# A nanobody interface with bacterial ribonuclease P protein

The target was the protein component of bacterial ribonuclease P.

Target sequence: MMNLNQEESDFSFPSRRHRIRKHRDFQAFFKSEGALSTGVVNTSFGWIRFRKNDLGYLRIAVSVSKKVSKKSTVRNRLKRVCSELLRLKKNDLKGYDIWVFIKFHTENVREELESAISKIYSM

Starting nanobody, numbered sequentially rather than by an antibody scheme: DVQLQASGGGSVQAGGSLRLSCVASQNISSFESMGWYRQVPGSQRERVALIEDNVIVLAGSVEGRFTISRDNAKNSIYLQMNNLKPEDSAVYYCRAKGKITYWGQGTQVTVSS

The two are predicted to dock like this:
Amino acid sequence: MMNLNQEESDFSFPSRRHRIRKHRDFQAFFKSEGALSTGVVNTSFGWIRFRKNDLGYLRIAVSVSKKVSKKSTVRNRLKRVCSELLRLKKNDLKGYDIWVFIKFHTENVREELESAISKIYSM
Amino acid sequence: DVQLQASGGGSVQAGGSLRLSCVASQNISSFESMGWYRQVPGSQRERVALIEDNVIVLAGSVEGRFTISRDNAKNSIYLQMNNLKPEDSAVYYCRAKGKITYWGQGTQVTVSS
């Protein structure tokens, strides 16, 4: 059973505790004066907001504008792609809240998100 | 050897604007990224803005006020700093990342209340 326990754990991500759900937690991304670091990565597709949390693990939210597609199946596929890319880096991103917002479709979403992730946890 | 020359610092009252420039001695398209960092005495340098390809990183404290831009033809990056606050006072350093990291000498920004 090669790596099935890790694959099963990875396929269950994001679990309930790894999702950003409370309005207060979304509003925290816009505070410029918090005790916790915040920032934004602007991309061709939209933005990724990040902040340190005090939980010790990664929490995520992925939002896709209806301007990208009116079809929910297309939007949900993009959410899954973004969640998978973040899951692959959960150990590097532990202690962060990450909010990805896709405003425009581009062919560069995967590449730009991977680049953005490396900028969040490195100096 | 890569040289980065930062300029444009100075003194300004709160609410004012400054534009920082950083000119590199080689083509800036050869770097992985370029950016601006700042430091107050006794603190570590903090990242203010970074540009890499189509990706721009901004510290939350400067979002909506600062804009980083790049001009490959002039081998330069810029930091437009609007609505300056006293807490923006620091030495601002240009950084370029290639195989190794290069730093400029810094330019002082002082914002009085």
């Amino acid at each position: 059973m090669m790596n099935l326990n890790q694959e099963e754990s990875d396929f269950s991500f994001p679990s309930r505790r790894h999702r950003i759900r409370k309005h207060r937690d979304f509003q925290a991304f816009f505070k410029s004066e918090g005790a916790l670091s915040t920032g934004v990565v602007n991309t061709s597709f939209g933005w990724i907001r990040f902040r340190k949390n005090d939980l010790g693990y990664l929490r995520i939210a992925v939002s896709v504008s209806k301007k990208v597609s009116k079809k929910s199946t297309v939007r949900n596929r993009l959410k899954r792609v973004c969640s998978e890319l973040l899951r692959l880096k959960k150990n590097d991103l532990k202690g962060y809240d990450i909010w990805v917002f896709i405003k425009f479709h581009t062919e560069n979403v995967r590449e730009e998100l991977e680049s953005a992730i490396s900028k969040i946890y490195s100096m | 050897d890569v040289q980065l020359q930062a300029s444009g610092g100075g003194s300004v009252q709160a609410g004012g604007s400054l534009r920082l420039s950083c000119v590199a001695s080689q083509n800036i398209s050869s770097f992985e990224s370029m950016g601006w960092y700042r430091q107050v005495p006794g603190s570590q340098r903090e990242r203010v803005a970074l540009i890499e390809d189509n990706v721009i990183v901004l510290a939350g404290s400067v979002e909506g006020r600062f804009t980083i831009s790049r001009d490959n033809a002039k081998n330069s990056i810029y930091l437009q700093m609007n609505n300056l606050k006293p807490e923006d006072s620091a030495v601002y350093y240009c950084r370029a990342k290639g195989k190794i990291t290069y730093w400029g000498q810094g330019t002082q920004v002082t914002v009085s209340s």

All structures and outcomes described here were predicted by computation, and none was measured experimentally.

## CDR2 along the target strand

The first trial applied V57F and L58K to CDR2 of the starting design, the initial reference. Binder V57 had rested against target V41, F50 and K119, while L58 met target V40 through packing and a backbone hydrogen bond. The pair left the nanobody a weaker predicted binder and was discarded. The pose differed, with F57 against target F50 and M123 and the K58 backbone bonded to target T38. Either change could have disturbed the alignment of the strands.

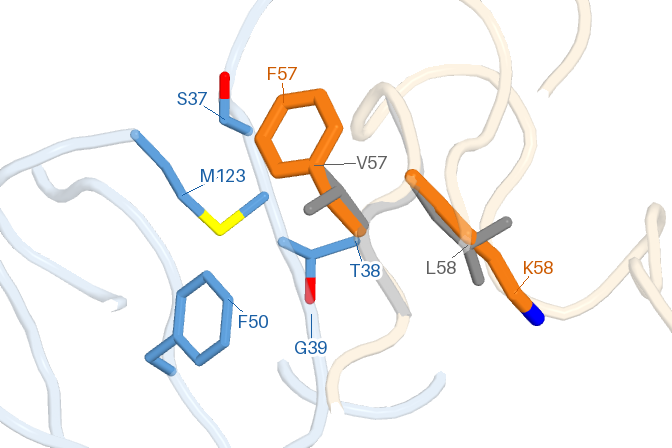
V57F and L58K near target T38, F50 and M123, with the old binder laid onto the new pose (old side chains gray, new ones orange, target residues blue). Dashes in these pictures mark polar contacts in a single prediction; the text goes by what most predictions agree on, which may be fewer bonds.

Trial 2 introduced I56W where the isoleucine had shared a backbone hydrogen bond with target N42. The change made predicted binding stronger, and this design became the reference. Tryptophan kept the bond and also lay against N42, suggesting that its broad ring supplied useful contact, although binder L58 stopped packing against target V40.

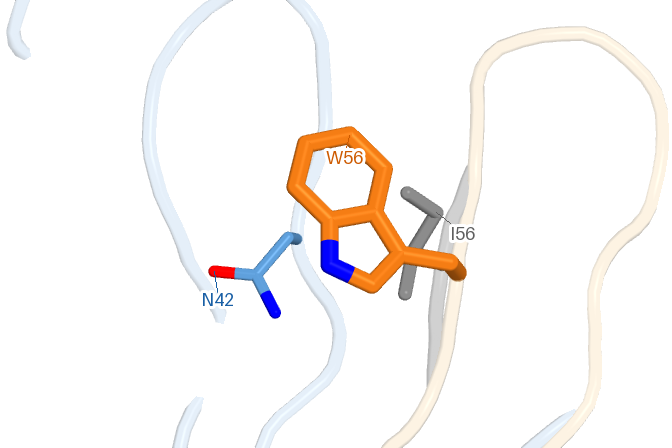
I56W beside target N42.

Trial 3 combined W56H with V57Y, replacing the residues that covered target N42 and target V41, F50 and K119, respectively. Computed affinity turned out lower, and neither change was kept. H56 retained only the backbone bond, and Y57 touched V41 and F50 but not K119. The smaller ring at 56 may have surrendered the earlier gain, though the tyrosine could share responsibility.

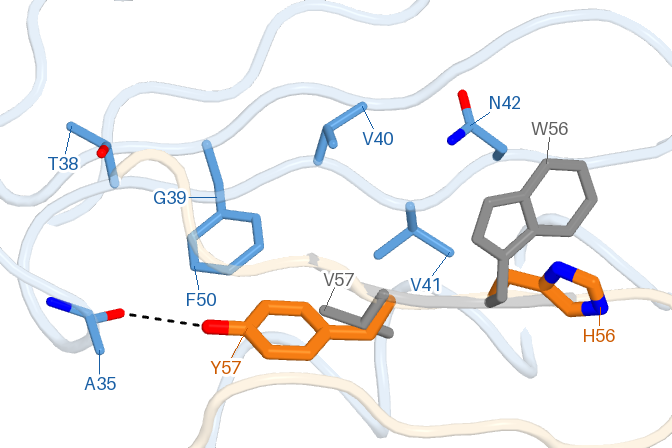
W56H and V57Y with target V40, V41, N42 and F50.

## Between the strand and the helix

Trial 4 paired E52W with N54H. Binder E52 had lain against K119 of the target helix in a salt bridge, whereas N54 only grazed target N42, T43, S44 and E112. The model indicated a probable improvement, and both changes entered the reference. W52 spanned target V41, S115, A116 and K119 and hydrogen-bonded to S115, while H54 stayed peripheral. Binder E32 took over the salt bridge, and binder V57 lost contact with K119. An indole, with its large nonpolar face and hydrogen-bond donor, plausibly suits this site, but the trial did not separate the changes.

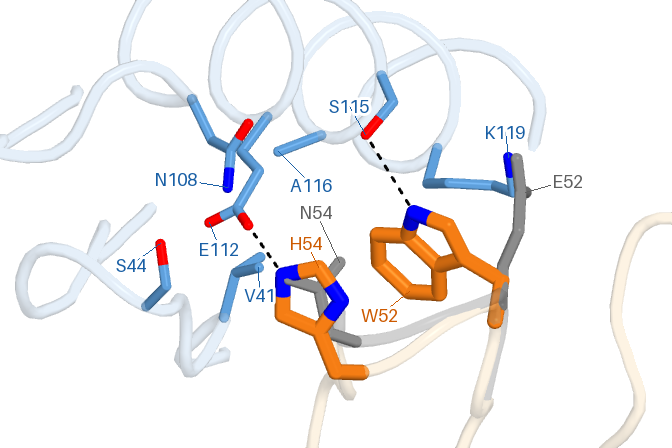
E52W and N54H with target V41, E112, S115, A116 and K119.

In trial 5, W52N removed that indole, and L58I altered the residue whose backbone paired with target V40. As a result, predicted affinity was lost, and the reference stood. N52 still bonded to target S115 and I58 to V40, but the tryptophan's packing was gone. That loss was a likely cause, although the branching of isoleucine might also have mattered.

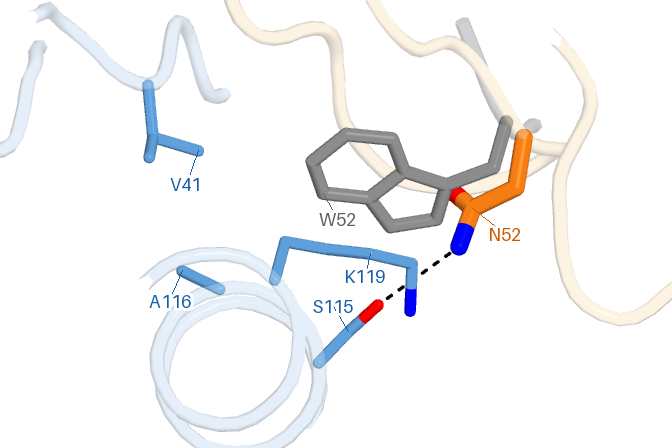
W52N among target V41, S115, A116 and K119.

## The edge of CDR2 and its neighbours

Trial 6 tested A59T at an alanine that lightly brushed target T38 and G39. It left a weaker binder in the prediction and was dropped. Threonine added a hydrogen bond to the T38 backbone, while binder E32 lost its salt bridge. A branched side chain may fit poorly so close to the target strand.

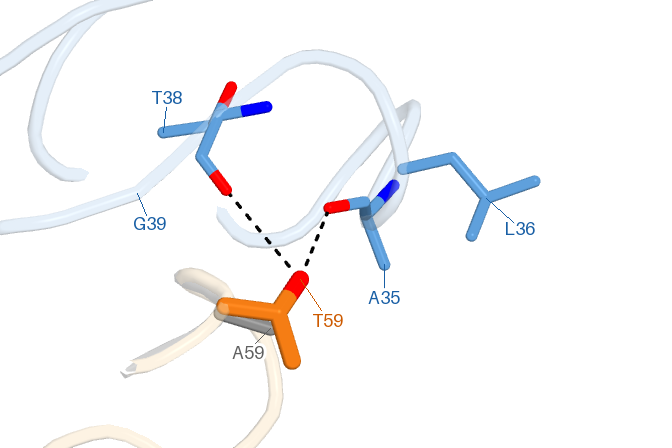
A59T near target A35, L36, T38 and G39.

In trial 7, V57A shortened a side chain lying against target V41 and F50. This made modelled binding little different, so valine stayed. Alanine touched V41 alone, and the bridge from binder E32 to target K119 disappeared. Apparently neither that bridge nor the F50 contact was essential.

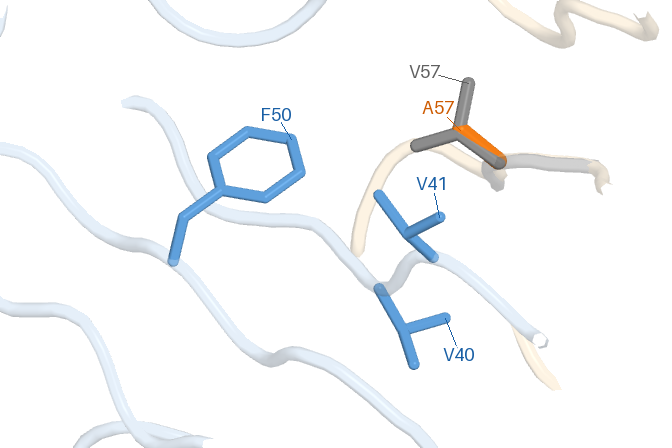
V57A facing target V40, V41 and F50.

Trial 8 made the change L58E, where leucine's steady contact was its backbone bond to target V40. Predicted affinity turned out much lower, and leucine was retained. The bond survived, but binder R47 and E32 lost their links to target K119, and binder W52 left target A116. The charge may have unsettled the wider interface, since the local contacts did not explain the loss.

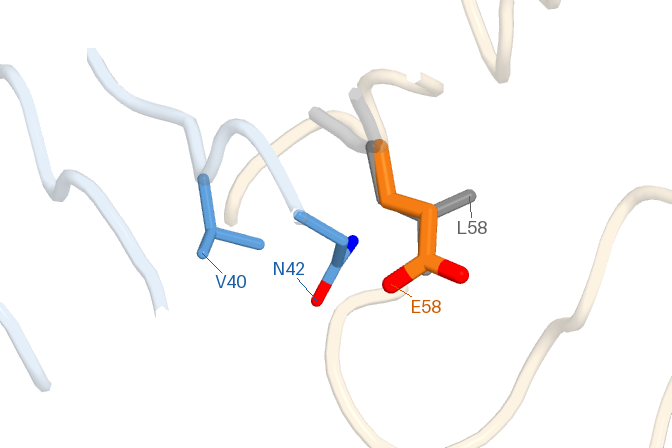
L58E with target V40 and N42.

Trial 9 placed A59P at the alanine bordering target T38 and G39. The prediction was a severe impairment, and the change was rejected. No reliable bound arrangement emerged. Proline restricts the backbone and lacks an amide hydrogen, so it may have disrupted strand pairing by binder L58 and G60 on either side.

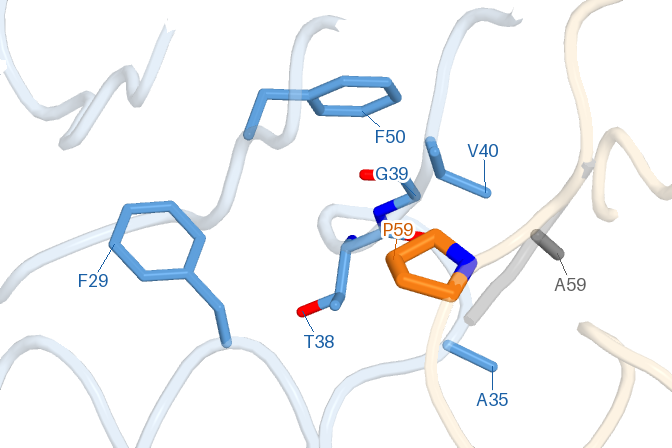
A59P laid onto the earlier design's pose, near target T38, G39 and V40.

## Contacts with target K119 and V40

Trial 10 applied W52Q to the tryptophan spanning target V41, S115, A116 and K119. As a result, much of the computed affinity was lost, and tryptophan remained. Glutamine packed and hydrogen-bonded only with K119. A flexible polar chain seemingly could not replace a ring that joined strand and helix.

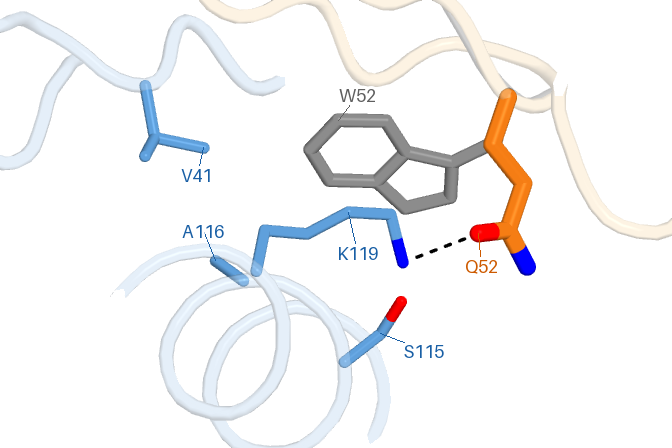
W52Q with target V41, S115, A116 and K119.

In trial 11, L58G removed the side chain from the residue paired with target V40. It left a far weaker predicted binder, which was set aside. The complex could not be modelled with confidence. Glycine can make the same backbone bond, but its flexibility may have loosened the binder strand.

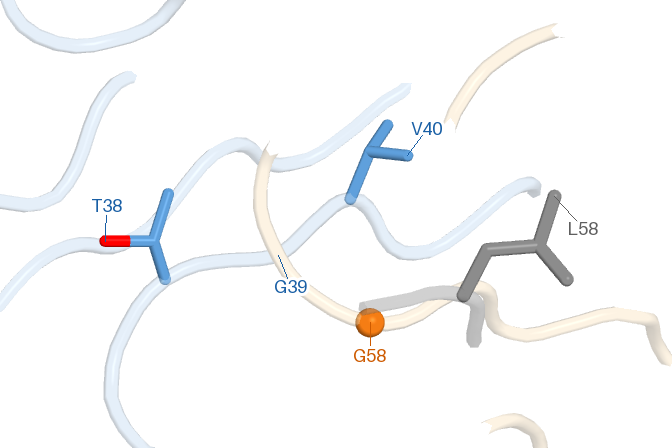
L58G laid onto the earlier design's pose, beside target T38, G39 and V40.

Trial 12 tried L58H at the same position opposite target V40. The change made predicted binding much weaker and was not kept. The pose shifted, with histidine bonding to the backbones of target A35 and L36 and leaning on L36. These contacts apparently did not compensate for the lost pairing with V40.

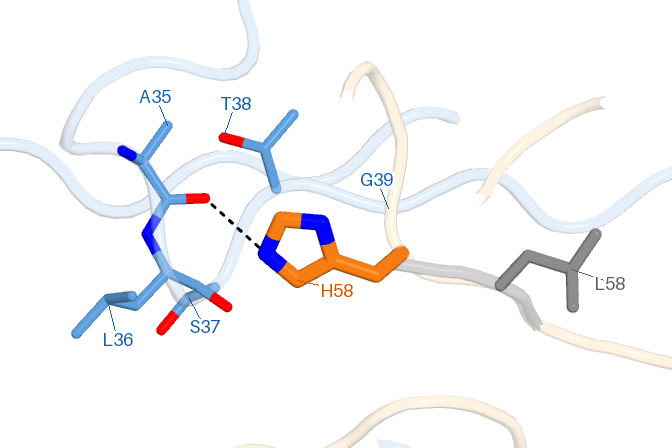
L58H near target A35, L36 and T38, with the old binder laid onto the new pose.

Trial 13 joined S33L in CDR1 with W52F. Binder S33 had scarcely reached target K119, while W52 extended from target V41 to the helix. Modelled affinity turned out far lower, and both changes were discarded. L33 found no lasting contact, and F52 touched only K119. Phenylalanine's smaller ring and missing donor offered a likely explanation, although a cost from leucine could not be excluded.

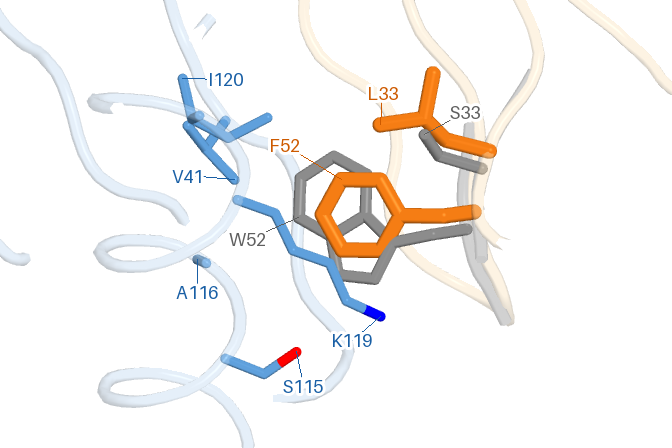
S33L and W52F with target V41, S115, A116, K119 and I120.

Trial 14 changed the same bridging tryptophan alone, through W52Y. The model pointed to a large impairment, leaving the reference in place. Tyrosine rested only on target K119, without the bond to target S115 or the packing on V41 and A116. The site thus appeared to require the indole's size and geometry beyond mere aromatic character.

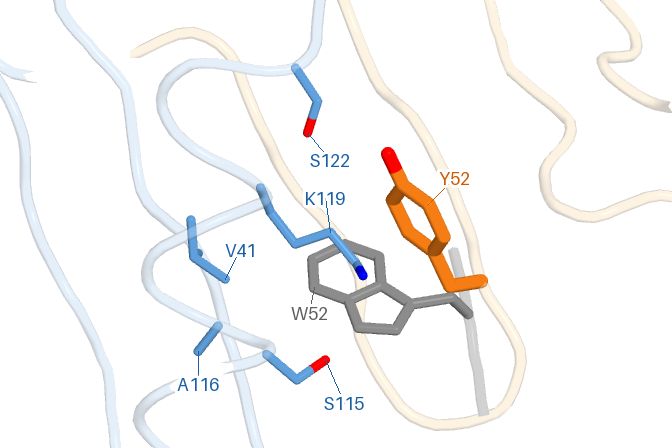
W52Y with target V41, S115, A116, K119 and S122.

## The CDR2 turn near target E112

Trial 15 introduced H54T at a histidine only loosely touching target N42, N108 and E112. As a result, predicted affinity fell sharply, and histidine was retained. Threonine also made only marginal contact, but binder W52 lost target V41, and binder L50, W52 and V57 now met target M123. Histidine may help position the loop, as its direct contacts did not account for so large an effect.

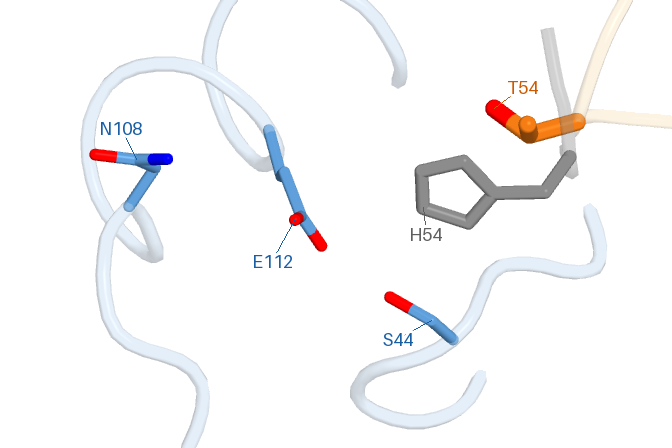
H54T near target S44, N108 and E112.

In trial 16, V55Q replaced a valine that sat against target E112. The change left a stronger predicted binder, which became the reference. Glutamine preserved that contact and also reached target T43. Its longer, polar side chain probably suited these polar neighbours better.

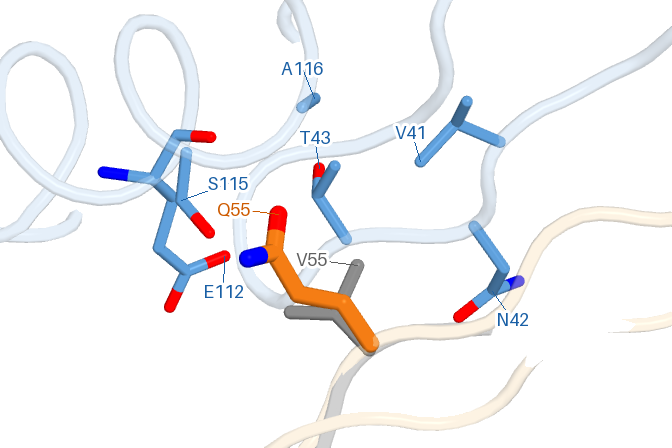
V55Q with target N42, T43, E112 and S115.

## The margins of the interface

Trial 17 tested S33A at the serine just within reach of target K119. It made computed binding essentially no different and was not adopted. Alanine packed against target K119 and M123, and binder R47, L50 and K97 also gained contact with M123. These additions around the target's terminal residue seemingly contributed little.

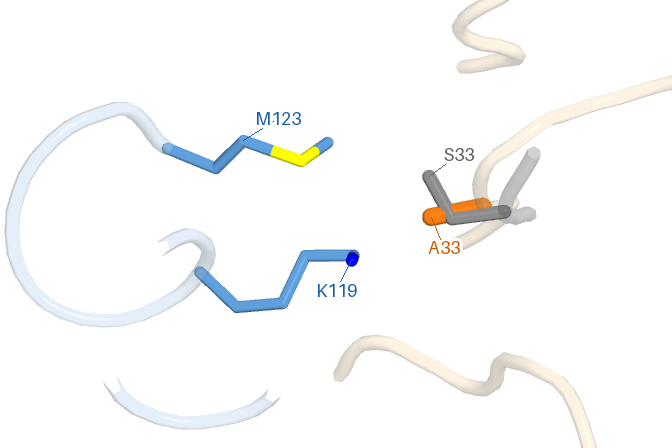
S33A beside target K119 and M123.

Trial 18 combined A59G with R95Y in CDR3. Binder A59 had skimmed target A35, T38 and G39, and R95 had no persistent partner on the target. Predicted affinity turned out lower, and neither change was kept. G59 remained marginal and Y95 made no stable contact, so the contacts gave no clear explanation. Added flexibility from glycine was one possibility.

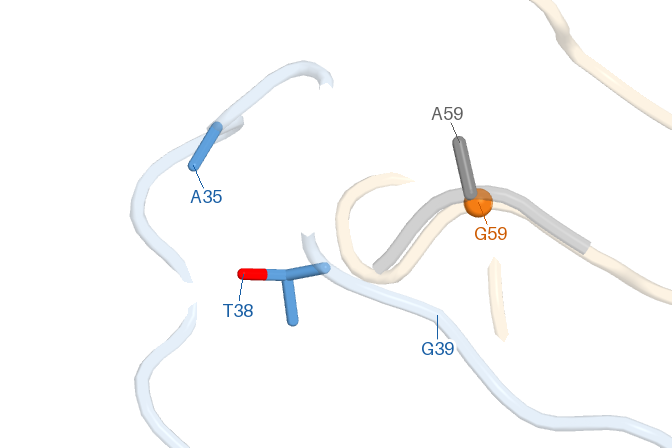
A59G near target A35, T38 and G39.

## What the target favors

The best design came from trial 16 and carried E52W, N54H, V55Q and I56W. It was predicted to bind far better than the starting nanobody, through a confidently modelled interface.

Final sequence: DVQLQASGGGSVQAGGSLRLSCVASQNISSFESMGWYRQVPGSQRERVALIWDHQWVLAGSVEGRFTISRDNAKNSIYLQMNNLKPEDSAVYYCRAKGKITYWGQGTQVTVSS

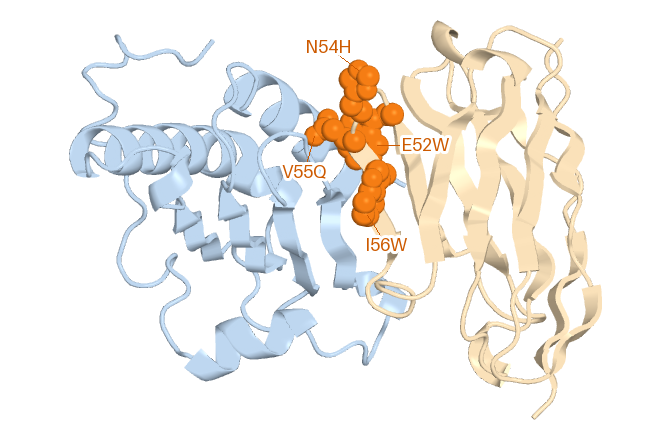
The final complex, with the target pale blue, the binder pale orange and the side chains that differ from the start as orange spheres.

The predictions favored a binder that paired with the target strand, through backbone bonds from binder W56, L58 and G60 to target N42, V40 and T38. They preferred tryptophan at binder position 52, covering target V41, A116 and K119 and bonding to S115. They also favored histidine at 54, glutamine at 55 against target T43 and E112, and tryptophan at 56 over target N42. Salt bridges from binder E32 and E63 to target K119 and R49 flanked this core, although neither binder residue was varied.

Along the binder strand, the predictions favored leucine at 58 and alanine at 59, despite their sparse side-chain contacts. Position 57 accepted valine or alanine, while aromatic residues there appeared only in paired changes that fared worse. The predictions argued against smaller residues at 52, threonine at 54, glutamate, glycine or histidine at 58, and proline or threonine at 59. Extra contact with target M123 brought no evident benefit.